# Design review: a nanobody against a Bacillaceae DUF1798 domain-containing protein

The starting design is a 119-residue nanobody (VHH) that sits against a helical face of its target, a DUF1798 domain-containing protein from Bacillaceae.

Target sequence: MEKQLKVLTEKLLDYNKQLLYISQQAQEQQKEPDFFKEVKPFADQVKQVVDEWKQLALLWVKKVRPKHIYEIQIETAGENIEKICVEAFYPSVPHRRIKQFCRSIEYTLLLIEERLEESVQQ

Starting nanobody: QLQLVESGGGLVQPGGSLRLSCEASGSTSGIRAMAWYRQAPGKQRELVAWISNTGTILYADSVKGRFTISRDNAKNTVYLQMNSLRPEDTAIYYCAAEYLRSVGLLRHWGKGTPVTVSS

The two are predicted to dock like this:
């Protein structure tokens, strides 16, 4: 459970990096994306990881009760990732908005990683 | 402390190939991703390729299909294979190591290796 949760949390941190780059490129190029060739394949890939991550993270929170991590943070991070994985491609969405969401998501993900590392080292 | 040493730069004709190497030494245990950036004269430094500890790879649109980033964890070395080089690829190429911790992004830079693509 915790080993797989760590793997999925790392994957979501990688997606955060990709989303920041995608948003930066959309702002610089001011081109509308091709939804079926670009947006949908990426969003579908991210959704698969988010769905599995959320299931494991919610179970982990209920079972372990990690300090300062609650179910609402898990649900909010999942919703935000799914939202911005589409929004980041569009030049009409300001890069600052994507950065703000990515920082919030990153905070939750890094906190999970920190609690997982404490469990392994103890 | 962390040190990044780039090598493999040089002068090459259009259509040619180069392979850059970046060896990390010292305090490497906190690195979560490594990357290549480049900076042409008068321009901002831009991302070229990025590889995470999980193997996720990101390429700049301008180099997709021509450049390949790879990593040898045993040697703490990241590589950039540059094929089908063009004059616009001329730049100083910098290796970067990234730490993704709660205090935000920390990035260490190498000193750079120049690449010139010219006839």
């Amino acid at each position: 459970m915790e080993k797989q949760l760590k793997v999925l949390t790392e994957k979501l941190l990688d997606y955060n990096k990709q989303l920041l780059y995608i948003s930066q490129q959309a702002q610089e190029q001011q081109k509308e994306p091709d939804f079926f060739k670009e947006v949908k394949p990426f969003a579908d890939q991210v959704k698969q990881v988010v769905d599995e991550w959320k299931q494991l993270a919610l179970l982990w929170v209920k079972k372990v009760r990690p300090k300062h991590i609650y179910e609402i943070q898990i649900e909010t991070a999942g919703e935000n990732i799914e939202k911005i994985c589409v929004e980041a491609f569009y030049p009409s969405v300001p890069h600052r908005r994507i950065k703000q969401f990515c920082r919030s998501i990153e905070y939750t993900l890094l906190l999970i990683e920190e609690r997982l590392e404490e469990s392994v080292q103890q | 402390q962390l040190q990044l040493v780039e090598s493999g730069g040089g002068l090459v004709q259009p259509g040619g190939s180069l392979r850059l190497s970046c060896e990390a030494s010292g305090s490497t245990s906190g690195i979560r991703a490594m990357a290549w950036y480049r900076q042409a004269p008068g321009k901002q430094r831009e991302l070229v390729a990025w590889i995470s500890n999980t193997g996720t790879i990101l390429y700049a649109d301008s180099v997709k299909g021509r450049f390949t980033i790879s990593r040898d964890n045993a040697k703490n070395t990241v590589y950039l294979q540059m094929n089908s080089l063009r004059p616009e690829d001329t730049a100083i190429y910098y290796c970067a190591a990234e730490y993704l911790r709660s205090v935000g992004l920390l990035r260490h830079w190498g000193k750079g290796t120049p690449v010139t693509v010219s006839s």

Residues are numbered sequentially along each chain, without an antibody numbering scheme. Every structure and outcome here is a computed prediction, with no affinity measurement behind it.

In the binder's CDR2, Ser52, Thr54 and Thr56 hydrogen-bond to target Asp14, and Thr54 also rests against target Glu10. Binder Trp50 lies over target Asp14 and Lys17, while binder Leu47 and Leu58 meet target Tyr21. From CDR1, Arg32 leans on target Leu13. In CDR3, Glu98 forms a salt bridge with target Lys17, and binder Arg107 holds a positive charge near that same lysine.

Each mutant is made from, and compared with, the best design so far, called the reference.

## 1. R32E

R32E underperforms the starting design in silico by a wide margin and is dropped. Binder Arg32 lies against target Leu13, whereas the mutant cannot be placed reliably on the target. Reversing the charge near target Glu10 and Glu113 may cause repulsion, though there is no dependable structure to confirm it.

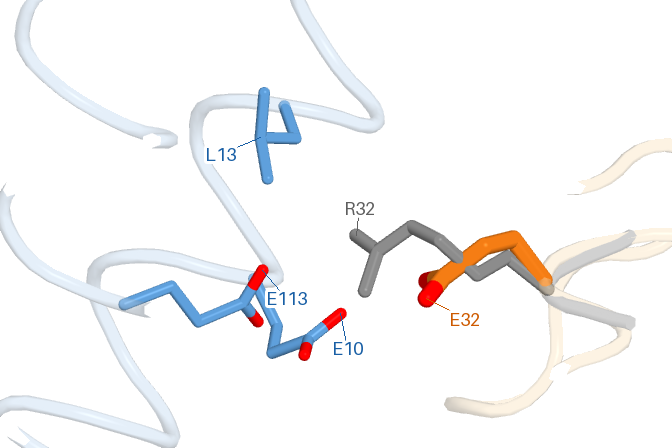
R32E is overlaid on the earlier pose near target Glu10, Leu13 and Glu113, with the old side chain gray, the new one orange and target residues blue. These views use one predicted model apiece and draw its polar contacts as dashes; the text follows the consensus of the predictions, so the two can differ.

## 2. R32K and T54Y

Together, R32K and T54Y fall far below the reference, and neither is kept. The new binding geometry is uncertain. Lysine retains the charge of binder Arg32 but lacks its flat guanidinium group, while tyrosine is much larger than the threonine that bonds to target Asp14. Either substitution, or both, could be responsible.

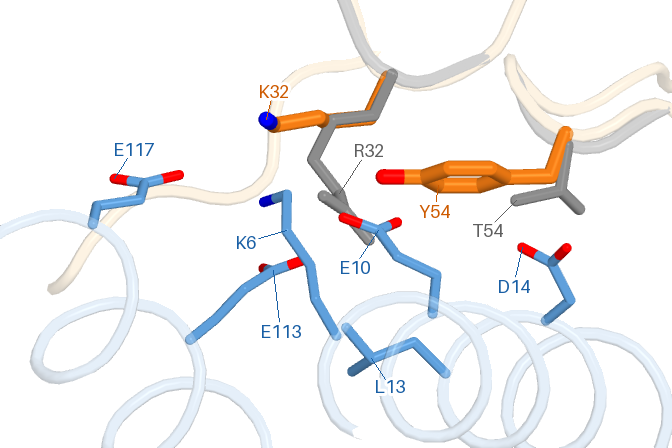
R32K and T54Y are overlaid on the earlier pose, with target residues including Glu10, Leu13, Asp14 and Glu113.

## 3. W50E and S52N

The mutant carrying W50E and S52N underperforms heavily, leaving the reference in place. Binder Trp50 and Ser52 both engage target Asp14 beforehand, and no trustworthy pose emerges afterward. Trading a broad aromatic ring for an acid beside that aspartate is plausibly costly, but its effect cannot be separated from that of the asparagine.

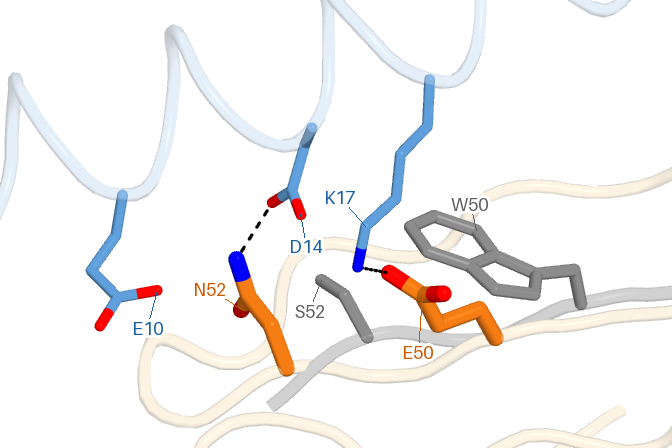
W50E and S52N are shown with target Glu10, Asp14 and Lys17.

## 4. R32M

With R32M, the design does far worse than the reference in silico, so arginine stays. Methionine could in principle pack against target Leu13 as binder Arg32 does, yet the mutant has no well-defined placement. Together with R32E, this suggests that a long side chain is insufficient and that arginine's charge or shape matters.

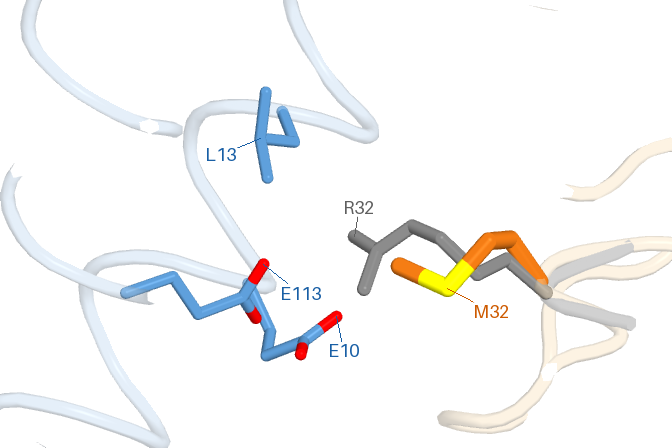
R32M is superimposed on the earlier pose beside target Glu10, Leu13 and Glu113.

## 5. T56H

T56H underperforms the reference severely and is set aside. Binder Thr56 both touches and hydrogen-bonds to target Asp14, while the histidine mutant's contacts cannot be assigned with confidence. An imidazole can donate a hydrogen bond, but probably not from the position that threonine's compact hydroxyl occupies.

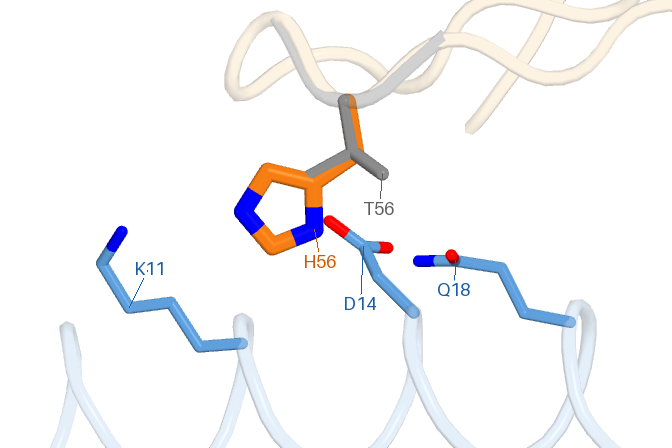
T56H is laid onto the earlier pose near target Lys11, Asp14 and Gln18.

## 6. T54L

T54L outperforms the starting design in silico and becomes the reference. Binder position 54 gives up its hydrogen bond to target Asp14, keeps its contact with Glu10 and now reaches Lys11. Leucine probably suits the carbon stems of these charged target side chains.

Elsewhere, binder Leu58 exchanges a contact with target Tyr21 for one with Lys17, and framework Asp61 gains a hydrogen bond to target Gln29. These shifts may contribute to the gain.

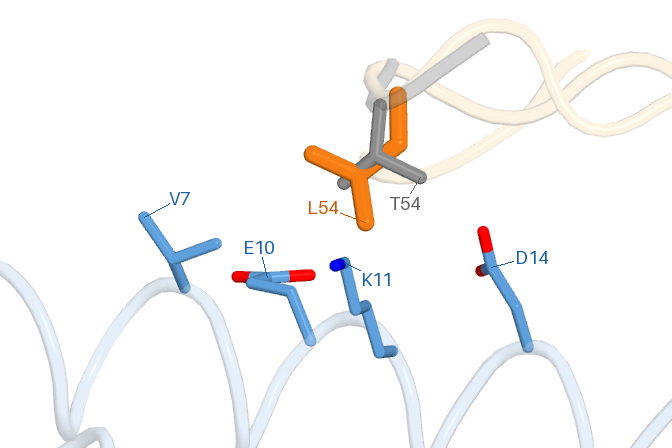
T54L is shown among target Val7, Glu10, Lys11 and Asp14.

## 7. T56Y and L105Y

Combining T56Y with L105Y gives a mutant that greatly underperforms the new reference, and both are discarded. Before the change, binder Thr56 bonds to target Asp14, and binder Leu105 rests on target Glu106 and Leu110. With bulky phenols at both sites, no reliable complex is predicted, and the pair alone does not reveal which matters.

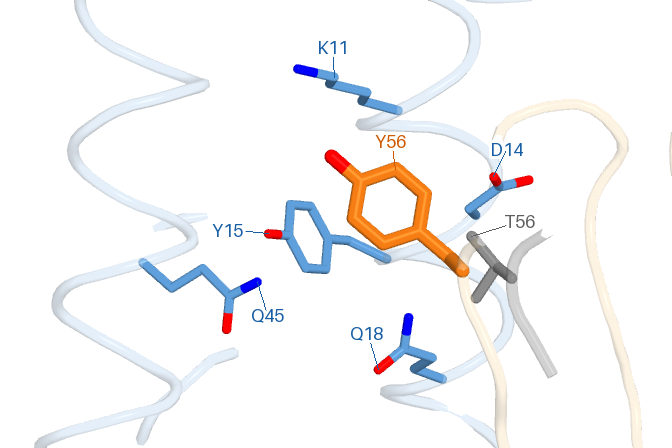
T56Y is shown with target Lys11, Asp14, Tyr15, Gln18 and Gln45.

## 8. T56Y

On its own, T56Y also falls far short of the reference, so threonine remains. The pose is again unresolved, showing that this substitution is enough for a large loss while leaving the effect of L105Y unknown. Histidine and tyrosine both fare badly here, which suggests that the space beside target Asp14 suits a small hydroxyl-bearing residue better than a ring.

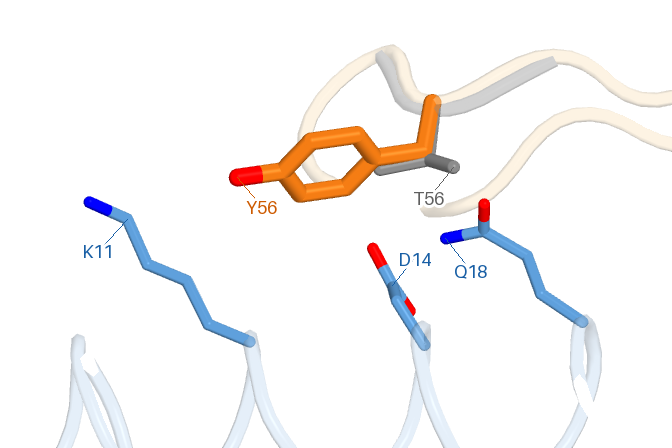
T56Y is overlaid on the earlier pose beside target Lys11, Asp14 and Gln18.

## 9. L100R

L100R outperforms the reference in silico by a wide margin and is carried forward with T54L. Binder Leu100 simply lies against target Leu110. Arginine preserves that contact and adds salt bridges to target Glu113 and Glu117. It appears well matched to this mixed surface, offering a hydrocarbon stem to the leucine and a positive tip to the acids.

More of CDR3 engages as well: binder Ser102 hydrogen-bonds to target Glu114, and binder Val103 settles against target Tyr107 and Leu111.

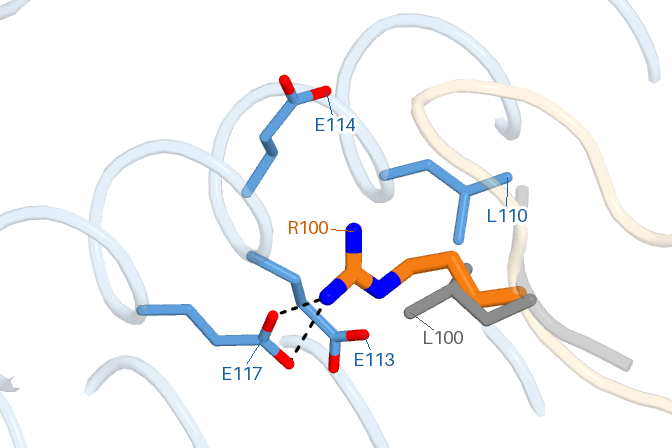
L100R is shown with target Leu110, Glu113, Glu114 and Glu117.

## 10. Y59R and R100T

The pairing of Y59R and R100T underperforms, and the reference stands. Binder position 59 only grazes target Tyr21 with either side chain. Binder Thr100 loses the salt bridges to target Glu113 and Glu117 and scarcely reaches Leu110. The bond from binder Ser102 to target Glu114 also disappears, although binder Leu58 regains target Tyr21. The contacts point to R100T as the likelier cause, without isolating it.

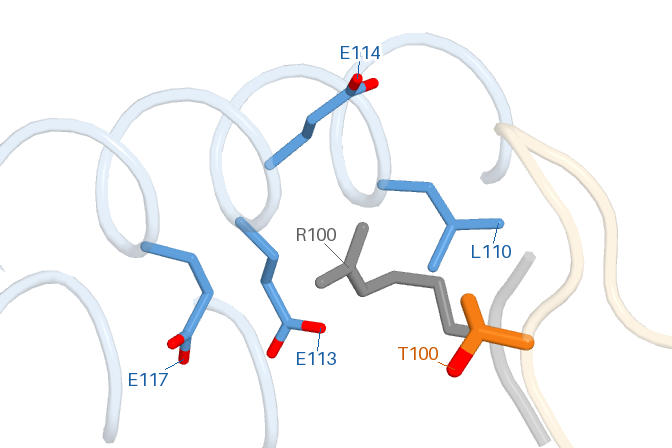
R100T is shown beside target Leu110, Glu113, Glu114 and Glu117.

## 11. Y59F

Y59F performs about level with the reference and is not adopted. Like tyrosine, phenylalanine at binder position 59 makes only glancing contact with target Tyr21. The hydroxyl therefore seems to contribute little to this interface.

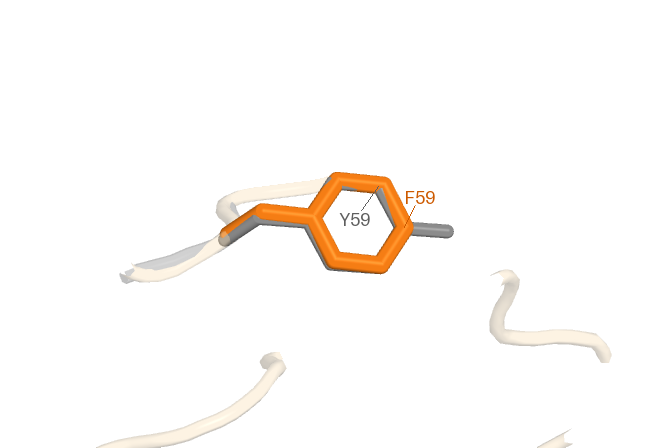
Y59F is shown with no target residue close enough to be drawn.

## 12. L105F

In silico, L105F ranks far below the reference, and leucine is retained. Binder Phe105 still contacts target Glu106 and Leu110, but binder Ser102 loses its hydrogen bond to target Glu114. The larger, rigid ring may disturb the seating of CDR3, though the contacts do not fully explain so large a drop.

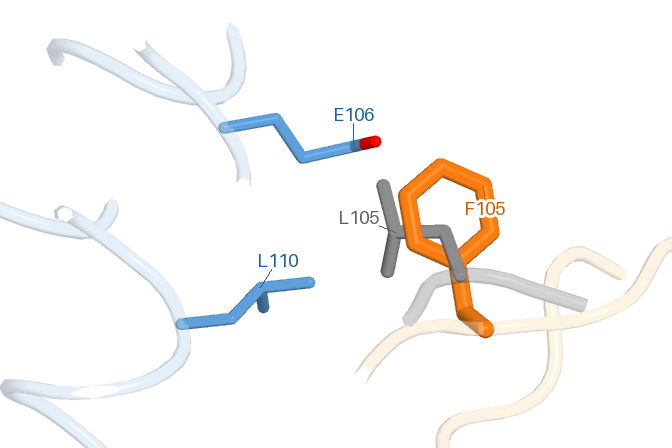
L105F is shown against target Glu106 and Leu110.

## 13. L58I and G104S

Together, L58I and G104S outperform the reference, and both are carried forward. Binder Leu58 touches target Lys17 and Gln18; isoleucine keeps these and adds Tyr21. Binder Thr56 also gains contact with target Gln18. Binder position 104 just brushes target Leu110 as either glycine or serine.

Isoleucine's branching may fit this stretch of helix more closely, while serine could restrict the flexibility of CDR3. Neither is tested alone, so the gain belongs to the pair.

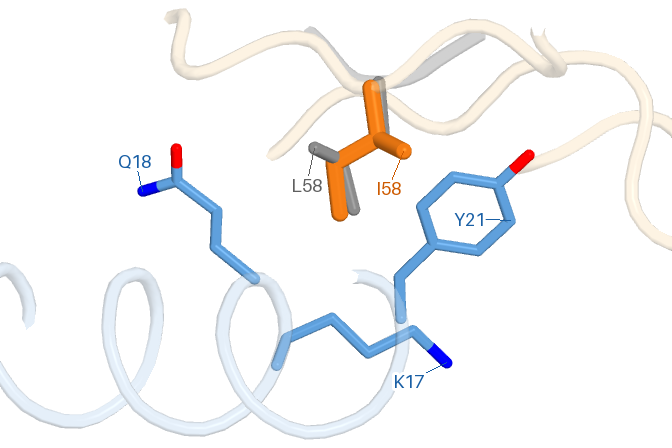
L58I is shown with target Lys17, Gln18 and Tyr21.

## 14. L105D

L105D underperforms the updated reference by a large margin and is dropped. Where binder Leu105 covers target Glu106 and Leu110, aspartate holds no consistent contact, and binder Val103 also loses target Leu111. A short acid offers little nonpolar surface and may be repelled by target Glu106. Alongside L105F, this implies that both shape and hydrophobicity matter here.

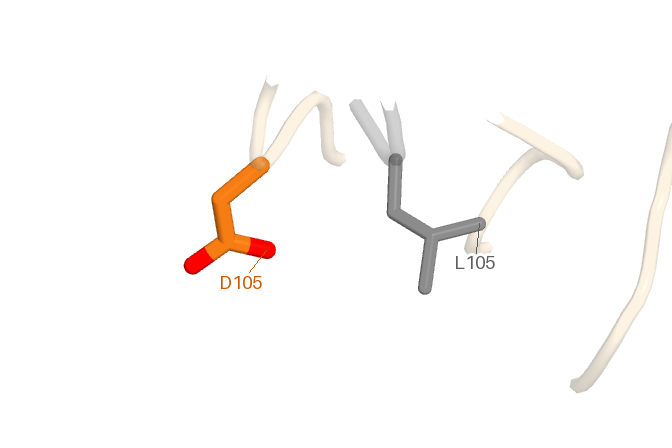
L105D is shown with the old binder laid onto the new pose and no target residue near enough to be drawn.

## 15. R100L

Restoring leucine through R100L makes the design underperform, so arginine stays. In the reference, binder Arg100 lies along target Leu110, Glu113 and Glu114, hydrogen-bonds to the Leu110 backbone and forms salt bridges with Glu113 and Glu117. Leucine keeps only the packing against target Leu110. This single substitution supports the inference that arginine's reach and charge underlie its advantage.

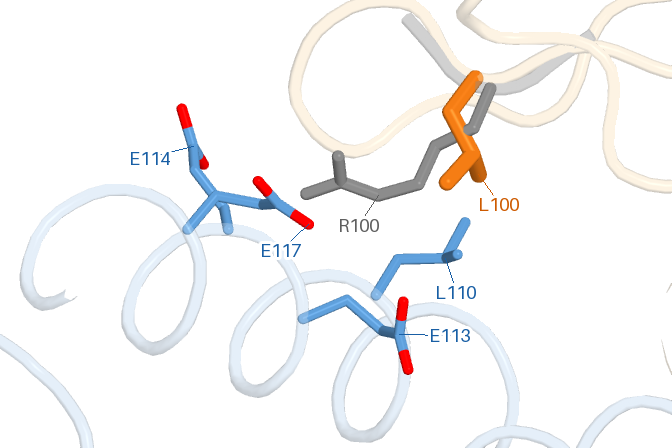
R100L is shown near target Leu110, Glu113, Glu114 and Glu117.

## 16. S52R

The S52R mutant greatly underperforms in silico and is not kept. Binder Ser52 hydrogen-bonds to target Asp14, whereas arginine packs against and forms salt bridges with both Glu10 and Asp14. Binder Asp61 also gains a hydrogen bond to target Gln25.

However, binder Trp50 loses contact with target Asp14, and binder Leu54 comes away from target Glu10 and Lys11. The long side chain probably displaces its neighbors, at a cost that the favorable charge pairing does not repay.

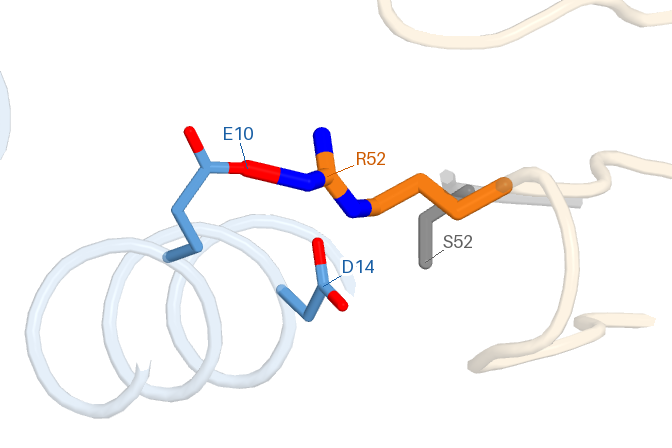
S52R is shown with target Glu10 and Asp14.

## 17. R107K

R107K roughly matches the reference, which is left unchanged. Arginine and lysine at binder position 107 both put a positive charge near target Lys17. Any repulsion presumably persists, so the comparison does not show what removing the charge would do.

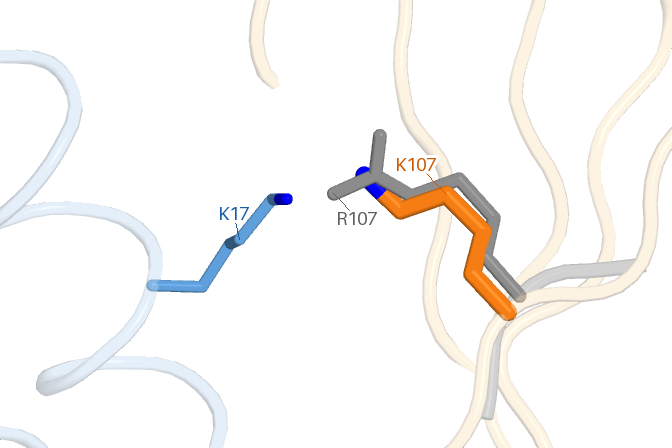
R107K is shown beside target Lys17.

## The final design

The best design overall is mutant 13, which carries T54L, L58I, L100R and G104S. It far outperforms the starting design in silico, and its interface is predicted with confidence.

Final nanobody: QLQLVESGGGLVQPGGSLRLSCEASGSTSGIRAMAWYRQAPGKQRELVAWISNLGTIIYADSVKGRFTISRDNAKNTVYLQMNSLRPEDTAIYYCAAEYRRSVSLLRHWGKGTPVTVSS

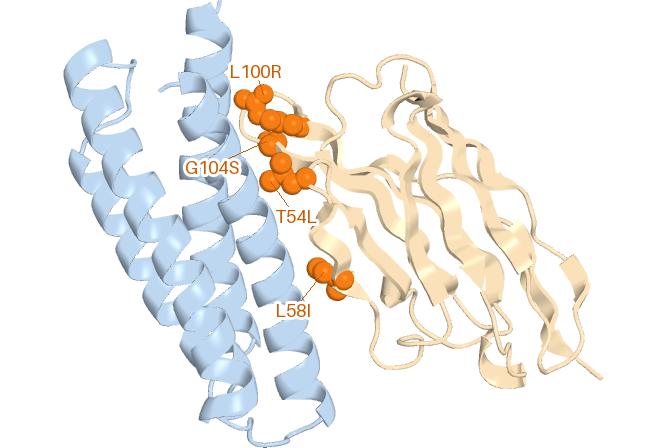
The whole final complex is shown with the target pale blue, the binder pale orange and the side chains that differ from the start as orange spheres.

## What this target wants from a binder

Along the target helix from Glu10 to Tyr21, the predictions favor small hydrogen-bond donors surrounded by nonpolar packing. Binder Ser52 and Thr56 supply hydroxyls to target Asp14, while binder Leu47, Trp50, Leu54 and Ile58 cover the helix, with Ile58 supported only in combination with Ser104. Binder Glu98 pairs with target Lys17, and binder Asp61 bonds to target Tyr21 and Gln29, though neither binder acid is tested by substitution.

From target Glu106 to Glu117, the predictions favor a long, positive side chain at binder position 100, where arginine crosses target Leu110 to reach Glu113 and Glu117. Binder Ser102 adds a hydrogen bond to target Glu114, and the aliphatic binder residues Val103 and Leu105 cover the patch around target Leu110. Keeping binder Arg32 is also favored, on evidence from the starting design, although it is not among the final contacts.

The predictions disfavor rings at binder position 56, arginine at 52, leucine in place of arginine at 100, and phenylalanine or aspartate at 105. Conservative substitutions at binder positions 59 and 107 make little difference. A complementary charge is expected to help where it preserves the packing around it.